User: Which surface of this Geminocystaceae lysozyme does my 63-residue minibinder cover?

Target: MSLKQLKITKHLSELSSEQIRELQLLLNNCGYALIVDGILGDRTTKAFNSFKKQNYLEHPNLIGKTTIKKLLQFKPKQRQVNQAGMELIKEFEVFRRNAYLCPAGVPTIGYGNTFYPDGRKVKLGDTISHSEAEELFKITVDTFAKECDRLITVPVNDNQFSALVSFTFNVGVTAFRGSTLLRVLNQGNYQEAANQLLRWNRAGNRILEGLKRRRKAEKKLFLS

Starting binder: MFTLEERQELAFKMSDFYKQLSHFIIALRGGAPIEDLDQKFSFVLVAGAAARRYYEEIRRRNS

Modelled complex:
Amino acid sequence: MSLKQLKITKHLSELSSEQIRELQLLLNNCGYALIVDGILGDRTTKAFNSFKKQNYLEHPNLIGKTTIKKLLQFKPKQRQVNQAGMELIKEFEVFRRNAYLCPAGVPTIGYGNTFYPDGRKVKLGDTISHSEAEELFKITVDTFAKECDRLITVPVNDNQFSALVSFTFNVGVTAFRGSTLLRVLNQGNYQEAANQLLRWNRAGNRILEGLKRRRKAEKKLFLS
Amino acid sequence: MFTLEERQELAFKMSDFYKQLSHFIIALRGGAPIEDLDQKFSFVLVAGAAARRYYEEIRRRNS
Repeated sequence: MSLKQLKITKHLSELSSEQIRELQLLLNNCGYALIVDGILGDRTTKAFNSFKKQNYLEHPNLIGKTTIKKLLQFKPKQRQVNQAGMELIKEFEVFRRNAYLCPAGVPTIGYGNTFYPDGRKVKLGDTISHSEAEELFKITVDTFAKECDRLITVPVNDNQFSALVSFTFNVGVTAFRGSTLLRVLNQGNYQEAANQLLRWNRAGNRILEGLKRRRKAEKKLFLS
Repeated sequence: MFTLEERQELAFKMSDFYKQLSHFIIALRGGAPIEDLDQKFSFVLVAGAAARRYYEEIRRRNS
């Protein structure tokens, strides 16, 4: 039975492992950094009671409809790629300072950009400065981060999030959305999600060493 | 005329559709198993549909 369906006030010790997992997820939306393991430990108990105190809720260790309603009012801040993630993506993505034609015949620069941040179209003959390149890179990464943030429904730390954005940058949003990786991640199986990264290393029947190296680096970041 | 935001979002969706199509073509030419081709083909269809729905939406807004 979900915490959202709780009809009577209970002591935290009366909650099932699944209900404790739900509580840990809800507290993480409020800014706590709990391991979502379904185990009622000191960190979970302290976070819960801190949440109640900060929100003027009485009766430590008791959870009822009022506390659940308050927990549900909090949404996490949009997650962002950290510096380790930015460097990982840069290691594996080709940056083009000079405009070129993409395979579709569209003038392209940077990391696959056809427009500058101000809305101007890229033209053949264009070059970008280092600072312009960093700005375009940040904007491109933020676009993928927004999509990943919407798709990931479980708590992830900055390293986990950044690894998944690097992956999505490479395979595209639709492939990430449809992946077994995302499915098992959203079920709370972080180790299997990390293992799923390693499966994305082929072009046709061939394993590509560049993809293999990238997936290993992404898994390493994810588990860091 | 489509707004800047609409053009950027459509371009993003069209770029994702292109990427999924490219993955399918590479897999097909590389002799991938039918199971893998089926998965990749579904990604092409999903990405294409998302781009089409968005194009139709912004077309209506600007007609």

Reply: It covers a helical patch around target residues T143 to E147 and N170 to G178, plus loops carrying P103, G119 and A203 to N205. Binder helix 1 runs across this surface, while helix 2 rests near target T174. All structures and binding outcomes here are computed predictions, not measurements. Each variant is compared with the baseline, the best design so far.

User: So if I introduce A47->Y in the binder, does binding go down?

Reply: A47, in helix 2, sits against target T174. Yes, predicted binding drops sharply. The variant cannot be placed reliably, probably because tyrosine needs more room than this spot offers.

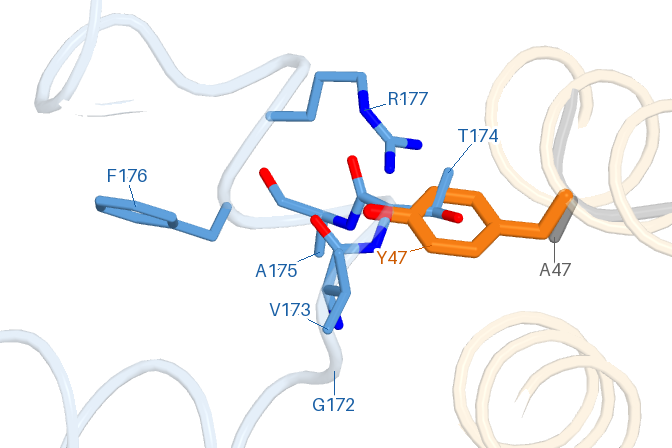
A47->Y overlaid on the earlier pose near target T174 and A175, with the old side chain gray, the new one orange and target residues blue. Only one of the repeated predictions is pictured each time, with dashes for its possible hydrogen bonds; the description keeps to bonds found in a majority of the models.

User: Would you expect Q20->S to help this binder engage the target?

Reply: Q20, in helix 1, hydrogen-bonds to the target's V171 backbone and touches T174. No, the replacement is predicted to hinder engagement. Serine only grazes T174 and seems too short to keep the bond. A new contact between binder L4 and target D118 does not compensate.

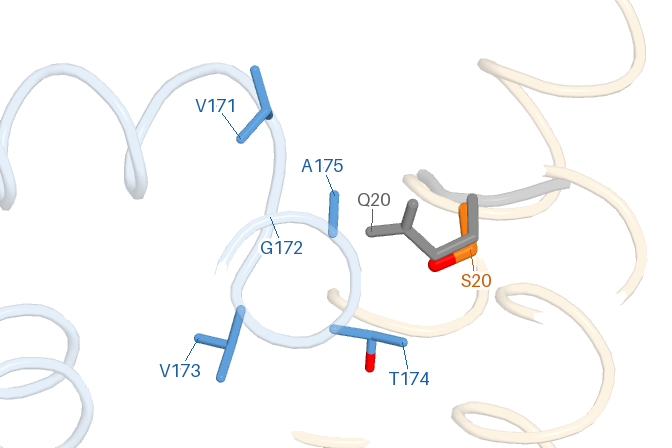
Q20->S beside target V171 and T174.

User: Is F43->W likely to make the binder stickier?

Reply: F43, in helix 2, lies against target T174, A175 and G178. Yes, it is predicted to be stickier. Tryptophan keeps T174 and A175 and trades G178 for W200, so its larger ring plausibly gains by reaching an aromatic partner. W43 joins the baseline.

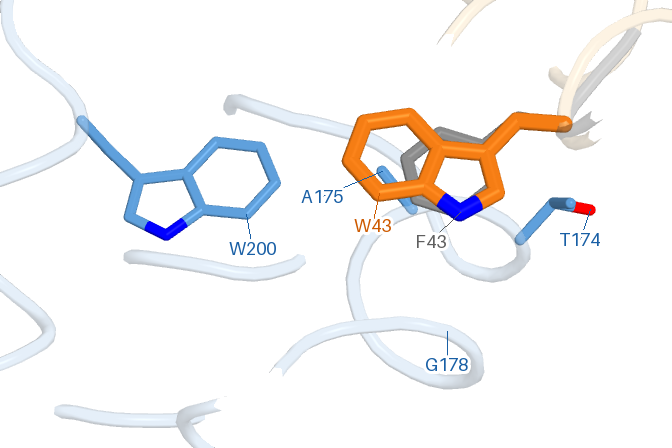
F43->W among target T174, A175, G178 and W200.

User: If I introduce D16->N, does binding go down?

Reply: D16, in helix 1, rests on target V173, hydrogen-bonds to the backbone of V173 and T174, and also bonds to the T174 side chain. Yes, predicted binding falls steeply, and no dependable pose emerges. Aspartate's negative charge probably suits the exposed backbone NH groups where this target helix begins, which neutral asparagine would satisfy less well.

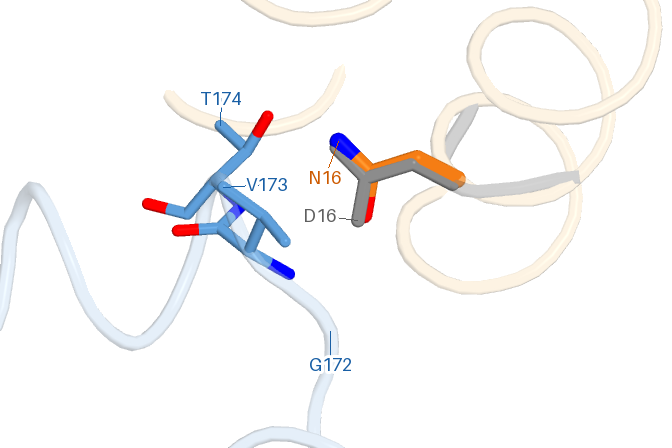
D16->N overlaid on the earlier pose near target G172, V173 and T174.

User: Would D16->Y help engagement?

Reply: This replaces the same aspartate bonded to target V173 and T174. No, it is expected to hinder engagement severely. The binder's placement becomes uncertain; a bulky, uncharged ring presumably cannot reproduce those close bonds.

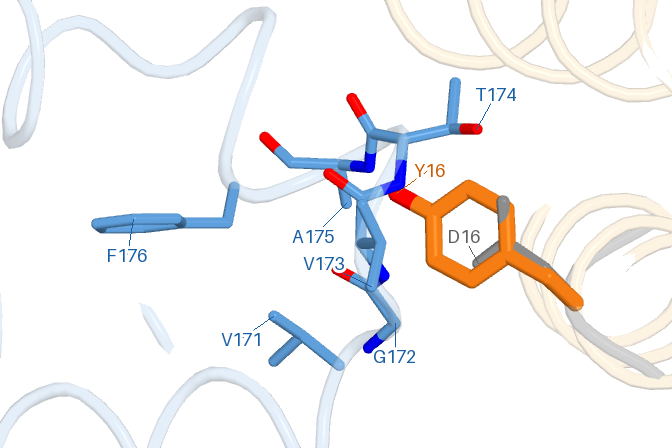
D16->Y overlaid on the earlier pose near target V171 through F176.

User: Is D16->L likely to make it stickier?

Reply: Besides its hydrogen bonds, D16 has that packing contact with target V173. No, the prediction is far less sticky, again without a trustworthy pose. Leucine could pack, but its side chain cannot hydrogen-bond. Together, these replacements suggest that both aspartate's charge and its compact shape matter.

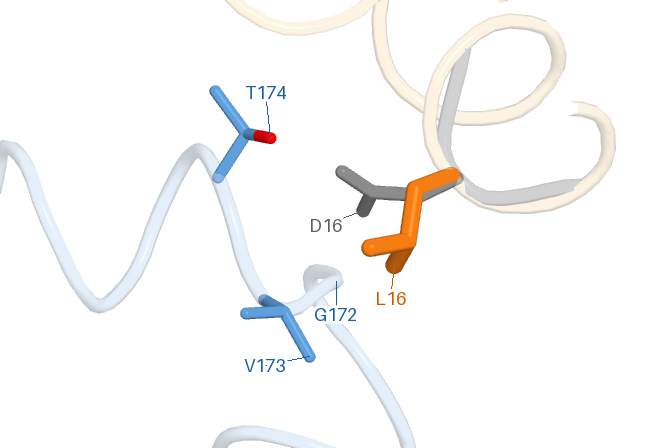
D16->L overlaid on the earlier pose near target V173 and T174.

User: If I introduce K19->V, does binding go down?

Reply: In the baseline, K19 of helix 1 hydrogen-bonds to the target backbone at F169 and N170 and lies along N170, V171 and G172. Yes, modelled binding drops greatly, with no reliable arrangement of the complex. Short, branched valine likely fails because it lacks both the reach and the amino group to engage those carbonyls.

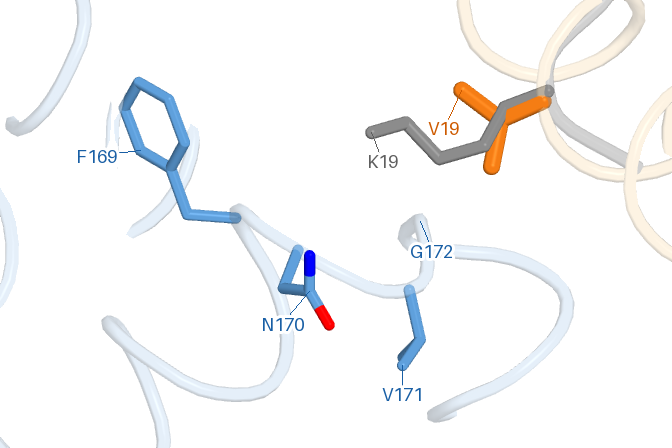
K19->V overlaid on the earlier pose near target F169 through G172.

User: Would you expect F12->M to help?

Reply: F12, in helix 1, nestles against target T143, F144, E147 and V173. No, predicted engagement is much poorer. Methionine keeps only T143 and F144, suggesting that a slim, flexible chain cannot cover the patch as the ring does.

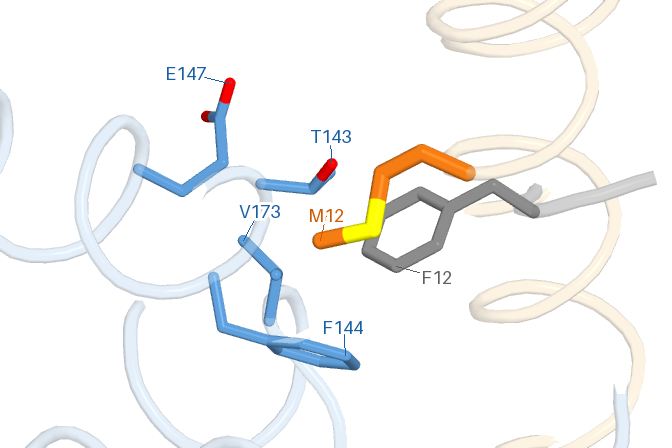
F12->M beside target T143, F144, E147 and V173.

User: Is F12->L likely to make the binder stickier?

Reply: This swaps out the same ring, which bridges from the target's T143 helix to V173. No, it is predicted to be far less sticky. Leucine reaches only T143, so hydrophobicity alone appears insufficient.

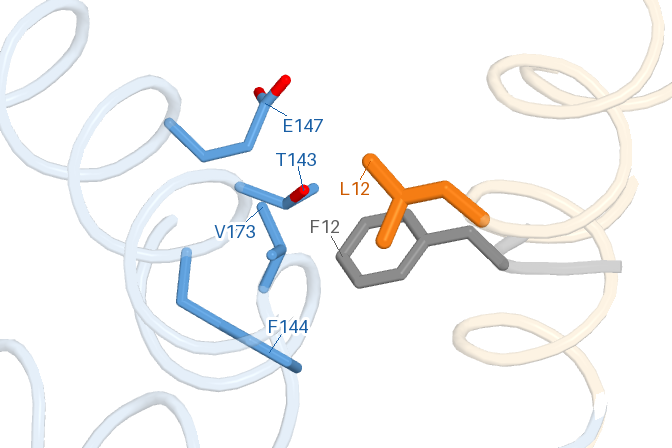
F12->L beside target T143, F144, E147 and V173.

User: So if I introduce S42->E, does binding go down?

Reply: S42, in helix 2, has no consistent contact with the target. No, predicted binding goes up greatly, and E42 joins W43 in the baseline. Glutamate makes no lasting contact either. Elsewhere, binder Y18 gains target T114 and F115, and binder L21 gains target A104, while hydrogen bonds from binder K19 to the target's N170 backbone and from the binder's G31 backbone to target N205 disappear. Glutamate might stabilize its helix or shift how the binder sits, but the contacts do not establish the cause.

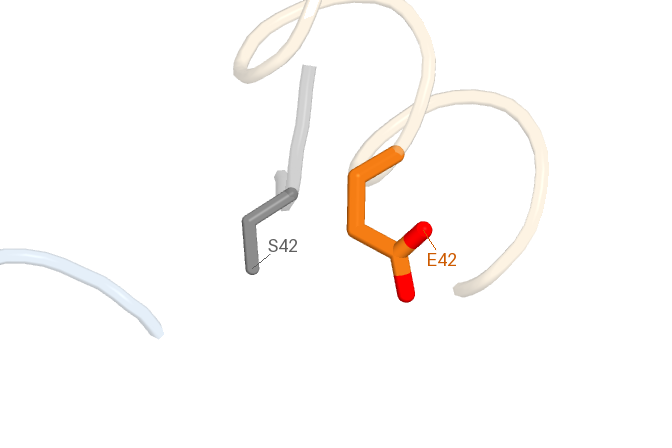
S42->E, with no target residue close enough to be drawn.

User: Would S15->A help the binder engage?

Reply: S15, in helix 1, hydrogen-bonds to target T114 in this baseline. No, the replacement is expected to hinder engagement badly. Alanine touches target F115 instead, and binder H23 loses its bond to the target's N170 backbone. The serine hydroxyl probably helps hold the helix in position.

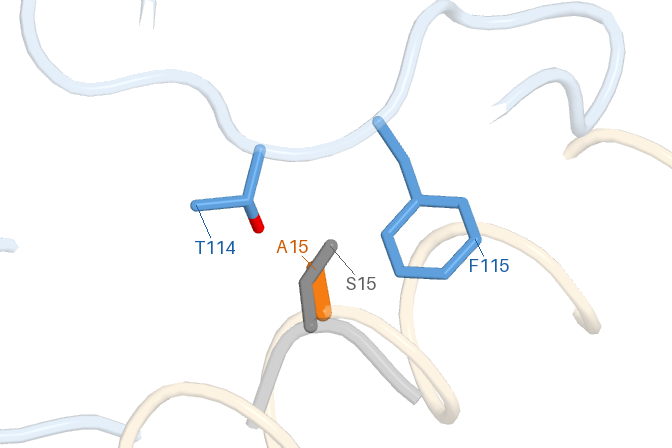
S15->A beside target T114 and F115.

User: Is E9->A likely to make it stickier?

Reply: E9, in helix 1, sits near target E147, another negative charge. No, predicted stickiness is about unchanged. Alanine has no persistent target contact, and any repulsion it relieves was probably minor. The baseline keeps E9.

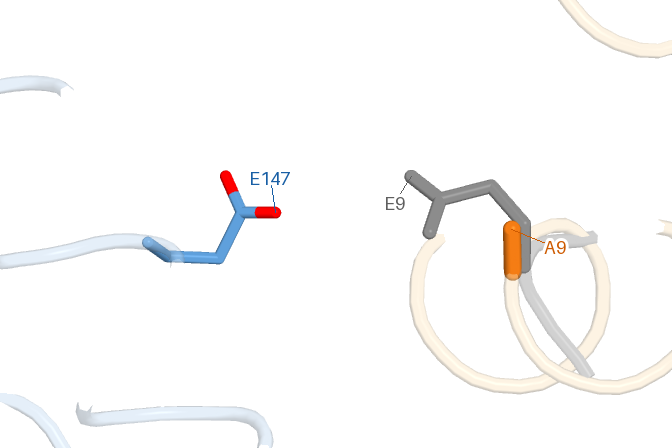
E9->A near target E147.

User: If I introduce L4->V, does binding go down?

Reply: L4, early in helix 1, leans on target D118. No, modelled binding holds roughly steady. Valine loses that contact, which suggests it contributes little. L4 stays in the baseline.

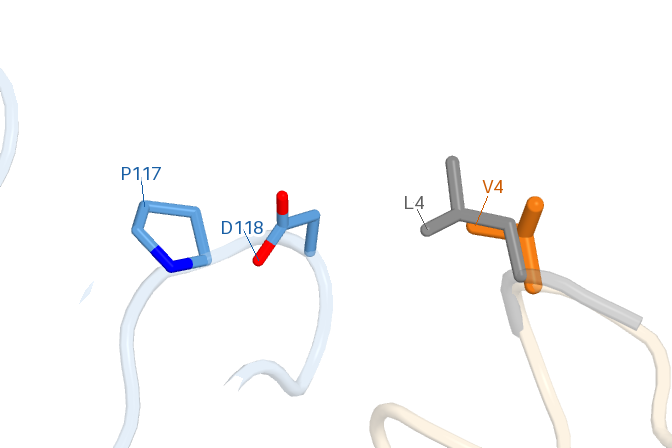
L4->V near target P117 and D118.

User: Would you expect A11->L to help?

Reply: A11, in helix 1, touches target F115. No, it is predicted to hinder engagement. Leucine still meets F115, and binder K19 regains its bond to the target's N170 backbone, but binder L4, M14 and Y18 lose target D118, F115 and T114, respectively. The added bulk may nudge the helix away from this loop.

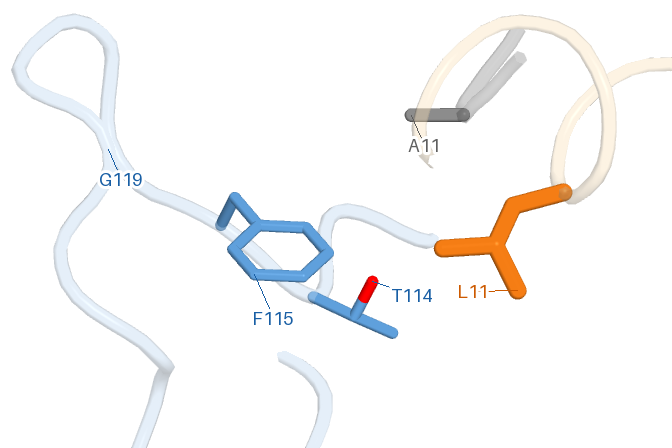
A11->L beside target T114, F115 and G119.

User: Is F12->W likely to make the binder stickier?

Reply: F12 still sits against target T143, F144, E147 and V173. No, the prediction is much less sticky. Tryptophan keeps those partners, but binder Y18 loses target T114 and F115, and binder E9 is no longer near target E147. The larger ring may displace the helix. Given methionine and leucine too, this patch seems to need phenylalanine's particular size and shape.

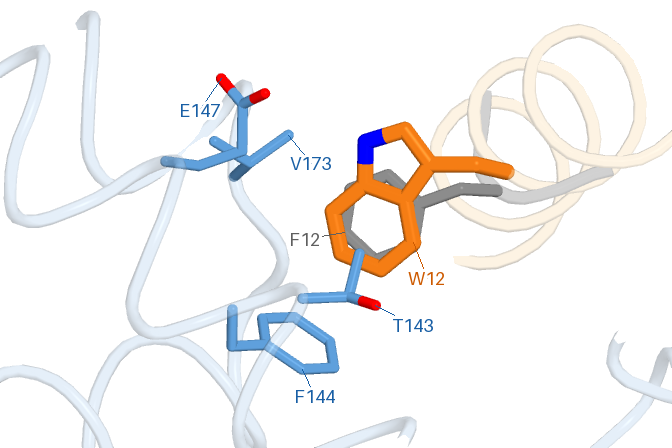
F12->W among target T143, F144, E147 and V173.

User: Which design comes out best overall?

Reply: The one carrying F43->W and S42->E, which has a confidently modelled interface and is predicted to bind far better than the start.

Final binder: MFTLEERQELAFKMSDFYKQLSHFIIALRGGAPIEDLDQKFEWVLVAGAAARRYYEEIRRRNS

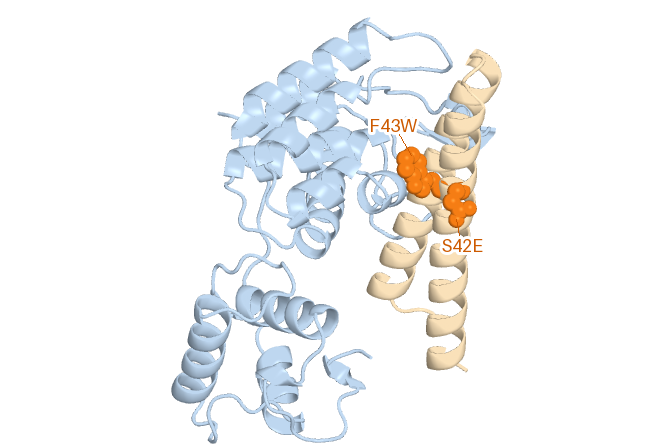
The final complex, with the target pale blue, the binder pale orange, and the side chains from S42->E and F43->W as orange spheres.

User: What does this target want from a binder?

Reply: The predictions favor a first helix that meets the target backbone from F169 to T174 with well-matched polar groups: aspartate at binder position 16, lysine at 19 and glutamine at 20. They also favor phenylalanine at 12 for the patch around target F144, and serine at 15 to bond with target T114. On helix 2, they prefer tryptophan at 43, reaching target W200, and glutamate at 42, whose benefit appears indirect.

They argue against shortening or neutralizing those polar anchors, resizing the ring at 12, or putting bulky residues in place of the alanines at 11 and 47. Binder positions 4 and 9 look more forgiving, since the smaller side chains tried there leave predicted binding about the same.